Side-chain substitutions in a nanobody directed at an Alicyclobacillus thioesterase domain-containing protein

The starting design was a 113-residue nanobody (VHH), modelled against several strands and adjoining loops of a thioesterase domain-containing protein from Alicyclobacillus. All structures and binding outcomes described here were predicted by computation, and none was measured.

Target sequence: MRFILQPLDQFLGFQYQRLSSARVLILLQLKPIHFNSVGVVHGGIISTMVDVAMSNLVEADENGVQRAVTTDLHTTFVTGATGEMLAAEASIVKQGRRLMYAECEVRNDQDQLVARSVGTFFMKQTE

Starting binder sequence: DVQLVESGGGLVQPGGSLRLSCAASESSPPIYLMAWYRQGPGEQRELVAVIRSSGKRDYADSVKGRFTISRDNAKNMVYLLMSNLRPEDTAVYYCNRIFGDPWGQGTQVTVSS

Structure prediction before any mutation:
Amino acid sequence: MRFILQPLDQFLGFQYQRLSSARVLILLQLKPIHFNSVGVVHGGIISTMVDVAMSNLVEADENGVQRAVTTDLHTTFVTGATGEMLAAEASIVKQGRRLMYAECEVRNDQDQLVARSVGTFFMKQTE
Amino acid sequence: DVQLVESGGGLVQPGGSLRLSCAASESSPPIYLMAWYRQGPGEQRELVAVIRSSGKRDYADSVKGRFTISRDNAKNMVYLLMSNLRPEDTAVYYCNRIFGDPWGQGTQVTVSS
Repeated sequence: MRFILQPLDQFLGFQYQRLSSARVLILLQLKPIHFNSVGVVHGGIISTMVDVAMSNLVEADENGVQRAVTTDLHTTFVTGATGEMLAAEASIVKQGRRLMYAECEVRNDQDQLVARSVGTFFMKQTE
Repeated sequence: DVQLVESGGGLVQPGGSLRLSCAASESSPPIYLMAWYRQGPGEQRELVAVIRSSGKRDYADSVKGRFTISRDNAKNMVYLLMSNLRPEDTAVYYCNRIFGDPWGQGTQVTVSS
């Protein structure tokens, strides 16, 4: 099952695991570059992480190109993220023909809920 | 790094059951995400089941309803109960933390009619 290939993910250090056809896990080992000036993980990193996790609910094409695009993304930051690792678990809420509704929870290595997100994705037409 | 040793594999008939065990080589705090993977002949290693330190579990679609992952944090053990086994479940089974390194030797499961 193919994941989206994009340079930003490698630069940030995201690692992917497909749990099922409807569930994706994105892991990030935290490094100093991920933290903001107050010592918690930058909100932009978390927002990128959930977008990547939910986008990968749709299998990429044979060249690693995404088959859906984000149209709406809403992230609630529950707690400042600290620790050694973040895990983003994305799941399909509703799969329509043209739109997919998805959700994502982000937890750290101590199983603390860091963020919760919902998103809407527009399915690109194949061929 | 914690070493994990898999055991409990064997030869079973279709429809049979096996329980795999994964033991840590030394005491350590519970690892947040532990998983079972499998690798069939000529195939890439694939995730089968994952369990969090909280006990929350997830499964690959191919094994959902047939396999149960569990853990005993006090003993640093992770288990995989496999039921209603099918020939396509034949593989070497590995446990590891998610994205862990290195891998153990694994334990062979063979389902043959």

Residues are numbered sequentially along each chain, not by an antibody scheme. In the binder's CDR3 loop, I98 lay against target L27, and F99 against target Q15, Y16 and L27. Y32 of CDR1 rested on target M85, D109 and D111, hydrogen bonding to the last. In CDR2, R52 formed a salt bridge with target E89, and D58 with target R23. From the framework, L47 met target Q17 and L19, while D61 touched target S20 and hydrogen bonded to S21. Each variant was made from the running best, initially this design.

1. The first substitution was R to Y at position 52 in CDR2, and the predicted hold on the target was neither tighter nor looser. Arginine had paired with target E89 while lying near the positive R23, whereas tyrosine only grazed target L25 and E89. Binder S53 gained a hydrogen bond to the backbone of target D109, S54 met target D111, and K64 approached the like-charged target R23. Gains and losses may have cancelled, and the starting design was retained.

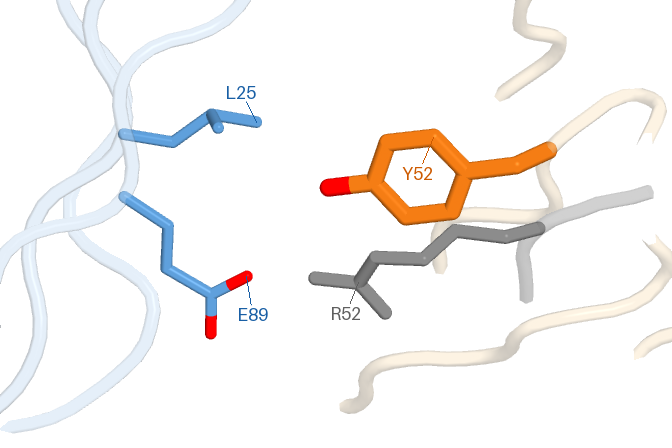
R to Y at position 52, with the old side chain in gray, the new one in orange, and target L25 and E89 in blue. Dashes in these pictures mark polar contacts in a single prediction; only those that persist from model to model count as bonds in the text.

2. When Y to F at position 32 in CDR1 was tried, modelled binding held steady. Removing the hydroxyl cost the hydrogen bond to target D111, but the ring stayed against target D109 and D111 and exchanged M85 for A87. This suggested that the ring mattered more than its hydroxyl. The substitution was not kept.

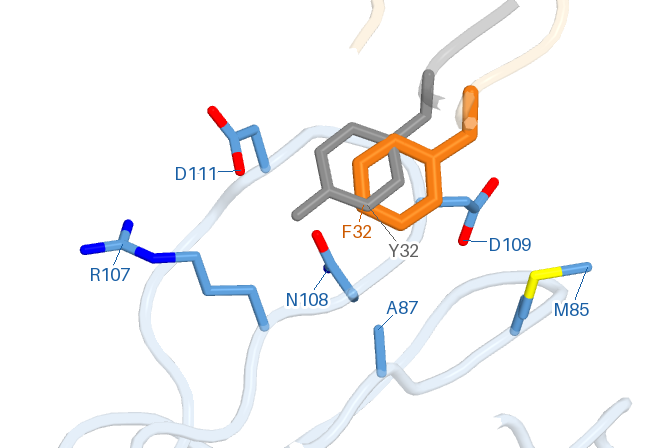
Y to F at position 32, among target M85, A87, D109 and D111.

3. Substituting F to I at position 99 in CDR3 gave a variant predicted to bind much like the running best. The branched side chain left target Q15, Y16 and L27 for Q29 and M85. One set of packing partners apparently compensated for the other, and F99 remained.

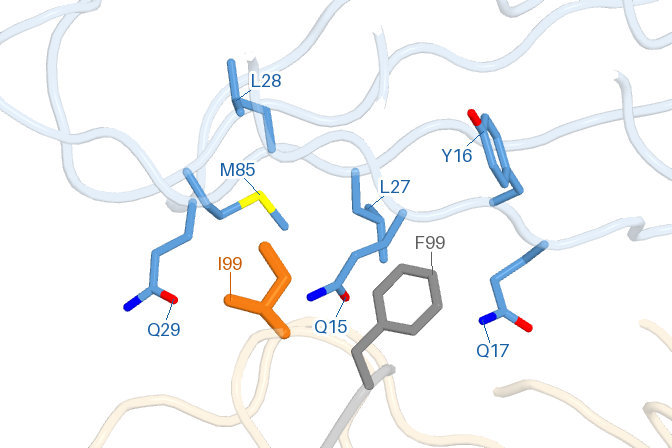
F to I at position 99, with target Q15, Y16, L27, Q29 and M85.

4. For the variant with R to H at position 97 in CDR3, binding was expected to be weaker than that of the running best. Arginine had only brushed target Q29, yet the histidine variant could not be placed reliably on the target. So slight a contact did not explain the loss, although a role in shaping CDR3 was possible. R97 was retained.

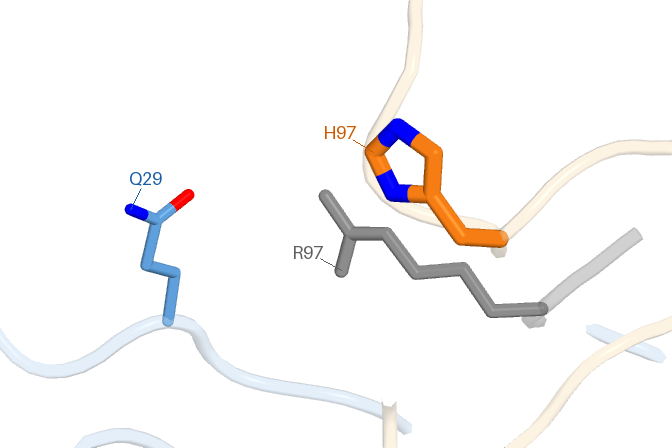
R to H at position 97, beside target Q29.

5. The variant with F to L at position 99 was predicted to be neither a stronger nor a weaker binder. Leucine kept target L27, gave up Q15 and Y16, and reached M85, while binder Y37 gained a hydrogen bond to target Q17. An aliphatic side chain seemed an adequate replacement for the ring, but it was not adopted.

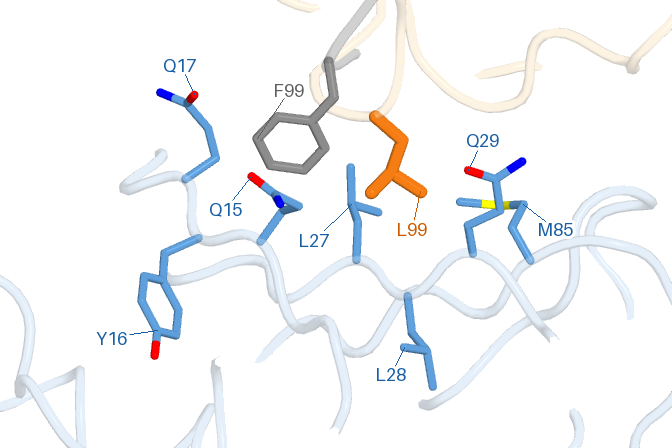
F to L at position 99, with target Q15, Y16, Q17, L27 and M85.

6. The next substitution, F to M at position 99, left the computed hold on the target about the same. Flexible methionine preserved the contacts with target Q15 and L27, lost Y16, and added Q29 and M85. Spreading across more of the surface brought no evident advantage, and the running best stood.

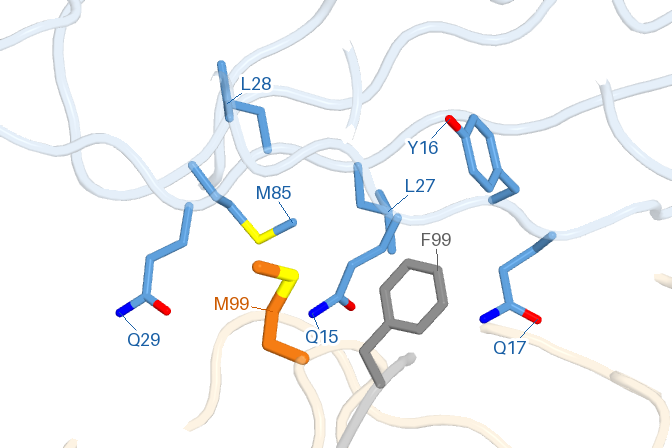
F to M at position 99, among target Q15, Y16, L27, Q29 and M85.

7. When I to F at position 98 in CDR3 was tried, predicted binding stayed level. The larger side chain kept target L27 and added Q17. Binder Y37 also hydrogen bonded to target Q17 and F99 reached target Q29, but binder Y32 lost target M85. The gains may have been offset by that loss, and I98 stayed.

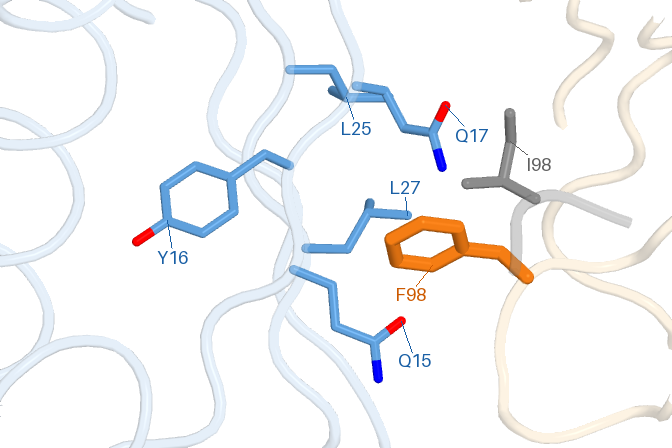
I to F at position 98, with target Q17, L25 and L27.

8. Substituting K to R at position 56 in CDR2 produced a stronger predicted binder. Lysine had scarcely reached target E89, whereas arginine formed salt bridges with target E89 and D111. Its broad guanidinium group can span neighbouring carboxylates, which probably outweighed its proximity to the positive target residues R23 and R107. This variant became the running best.

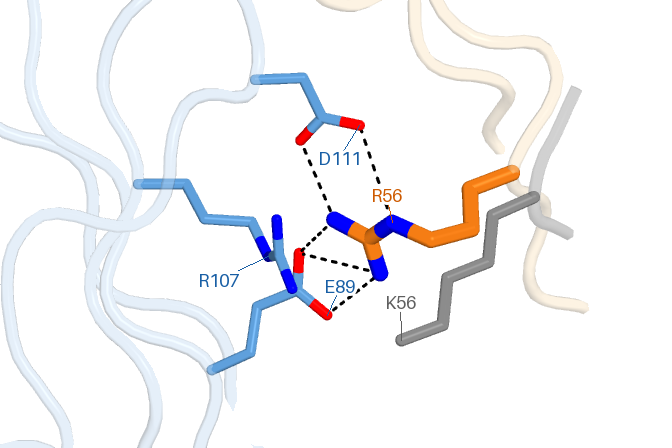
K to R at position 56, with target E89, R107 and D111.

9. For Y to F at position 32, now alongside binder R56, binding was expected to be on par with the running best. Tyrosine had lain against target D109 and D111, hydrogen bonding to the latter. Phenylalanine kept D109 but exchanged D111 for target M85 and A87, and binder L47 gained contact with target L19. Nonpolar packing appeared to balance the lost bond, and the variant was set aside.

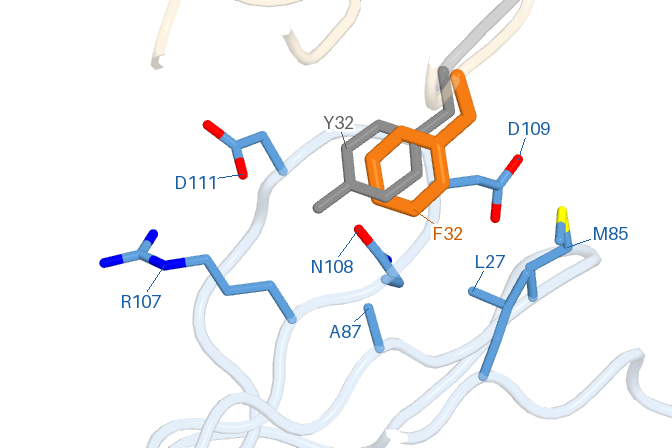
Y to F at position 32, with target M85, A87, D109 and D111.

10. The variant with D to Y at position 58 in CDR2 was predicted to be the weaker binder. Aspartate had rested on target L19 and paired with R23, despite the nearby negative charge of target E89. With tyrosine, no dependable binding arrangement emerged. Loss of the salt bridge, the added bulk, or both could have been responsible, and D58 was kept.

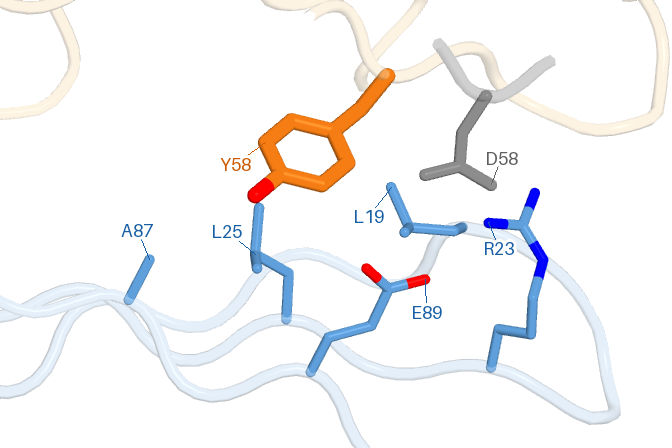
D to Y at position 58, near target L19, R23 and E89.

11. The substitution R to H at position 56 made the predicted hold on the target far looser. Arginine had bridged target E89 and D111, and without it the binder's position was uncertain. Histidine is shorter and mostly uncharged at neutral pH. Together with the lysine comparison, this suggested that the site favored the reach and shape of arginine as well as its charge. R56 remained.

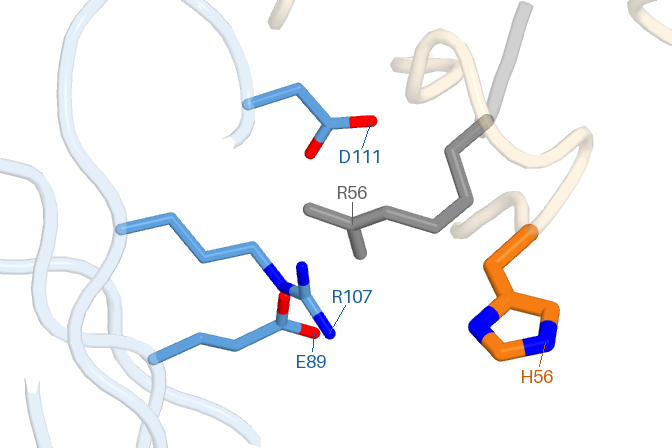
R to H at position 56, with target E89, R107 and D111.

12. When F to Y at position 99 was tried, modelled binding changed little. Tyrosine moved from target Q15, Y16 and L27 to Q29 and M85, as isoleucine had. Binder R52 gained target D111, binder L47 lost target Q17, and R56 no longer lay near target R23. The rearrangement seemed an even exchange and was not carried forward.

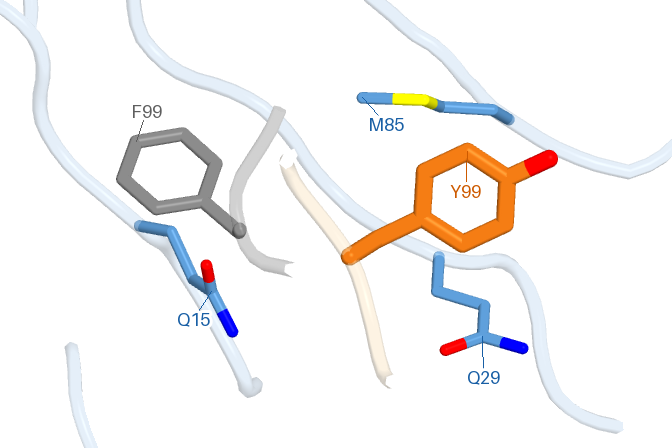
F to Y at position 99, with the old binder superimposed on the new pose beside target Q15, Q29 and M85.

13. Substituting R to K at position 52 gave a weaker predicted binder. Arginine had paired with target E89 near R23, and although lysine preserved the charge, its complex could not be modelled with confidence. Charge alone therefore seemed insufficient. Since tyrosine had been tolerated in the starting design, a broad, planar group may have mattered, or the requirement may have changed once binder R56 was present. R52 was retained.

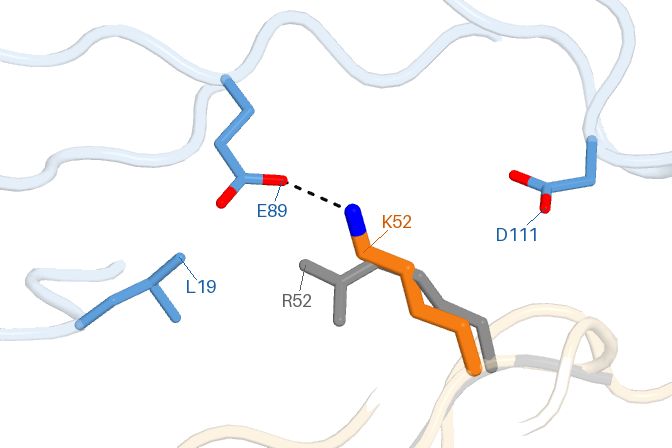
R to K at position 52, with target L19, E89 and D111.

14. For the variant with S to V at position 53 in CDR2, binding was expected to be stronger than that of the running best. Serine and valine alike only skimmed target D109. Elsewhere, binder L47 gained target L19 and I98 lost target L27. The local contacts did not explain the gain, though a beta-branched residue might have altered how the loop sat. V53 joined R56 in the running best.

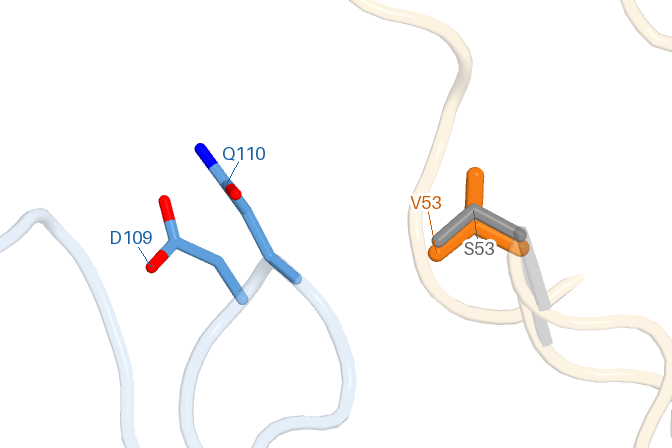
S to V at position 53, beside target D109 and Q110.

15. The variant with F to N at position 99 was computed to be the weaker binder. Phenylalanine had covered target Q15, Y16, Q17 and L27, whereas asparagine kept only Q15, although binder I98 recovered target L27. Given the earlier tolerance of I, L, M and Y, the position appeared to need a sizeable nonpolar surface, which a small amide lacks. F99 was kept.

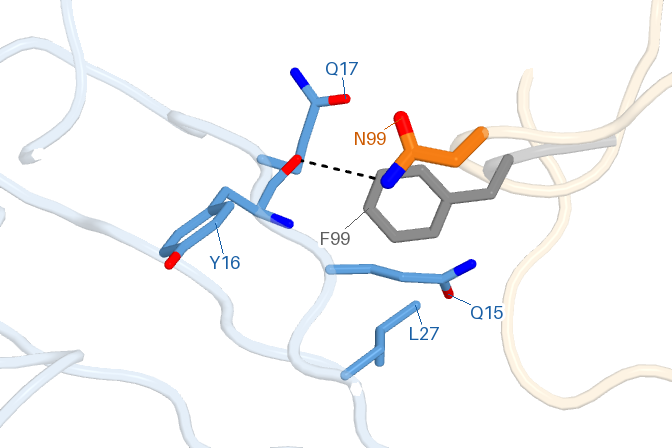
F to N at position 99, with target Q15, Y16, Q17 and L27.

16. The substitution Y to F at position 32 was made with binder V53 and R56 present, and the predicted hold was tighter. The ring exchanged target M85 for A87 and stayed against D109 and D111 without the hydrogen bond, while binder R56 gained packing against target R107. The same substitution had twice been neutral, so its benefit probably depended on the surrounding sequence, perhaps through the seating of CDR2. F32 was carried forward.

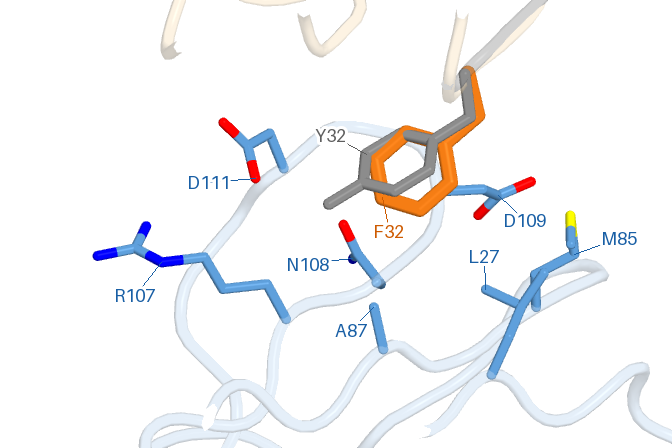
Y to F at position 32, among target M85, A87, R107, D109 and D111.

17. When R to I at position 52 was tried, modelled binding dropped sharply. Arginine had paired with target E89 and lain against D111, and the isoleucine variant had no reliable placement. A short, branched hydrocarbon offers neither the reach nor the flat, polar-tipped shape shared by arginine and tyrosine, which may explain its poor fit to this charged patch. R52 stayed.

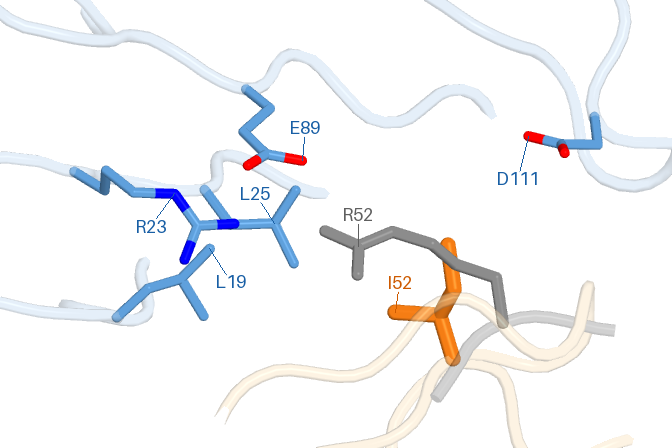
R to I at position 52, with target R23, E89 and D111.

18. Substituting I to L at position 98 yielded a stronger predicted binder. Isoleucine had by now only a glancing contact with target Q17, whereas leucine settled against Q17 and L25. The isomers differ in where they branch, so the gain probably reflected a better fit to the strand surface. Bulkier phenylalanine had brought no benefit in the starting design. L98 was adopted.

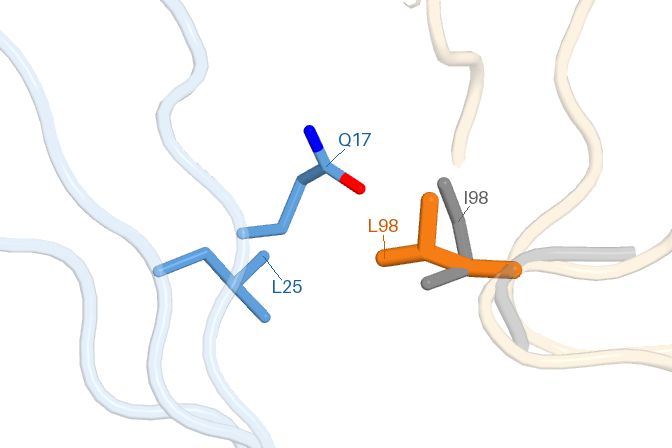
I to L at position 98, with target Q17 and L25.

The best design overall combined Y to F at position 32, S to V at position 53, K to R at position 56 and I to L at position 98. It was predicted to bind far better than the starting design, and its interface was modelled with confidence.

Final binder sequence: DVQLVESGGGLVQPGGSLRLSCAASESSPPIFLMAWYRQGPGEQRELVAVIRVSGRRDYADSVKGRFTISRDNAKNMVYLLMSNLRPEDTAVYYCNRLFGDPWGQGTQVTVSS

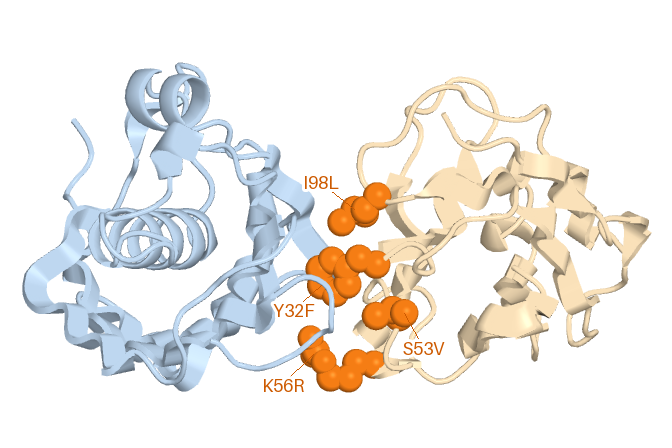
The whole final complex, with the target in pale blue, the binder in pale orange and the side chains that differ from the start as orange spheres.

Against this target, the predictions favored a closely matched arrangement of charges in CDR2: arginine at binder positions 52 and 56, facing target E89 and D111, and aspartate at 58, facing target R23. Around these they favored nonpolar packing, with leucine at 98 against target Q17 and L25, and a sizeable hydrophobic residue at 99, where several shapes served about equally. Phenylalanine at 32, lying on target M85, A87, N108, D109 and D111, was preferred only once valine occupied 53, and that valine touched target Q110 in the final model. Binder L33, L47, S54 and D61 also contributed contacts but were never varied.

The predictions argued against histidine at binder position 56 or 97, lysine or isoleucine at 52, tyrosine at 58, and the small, polar asparagine at 99. They also argued against treating similar residues as interchangeable, since arginine was favored over lysine beside the target's acidic residues, and leucine over isoleucine at binder position 98.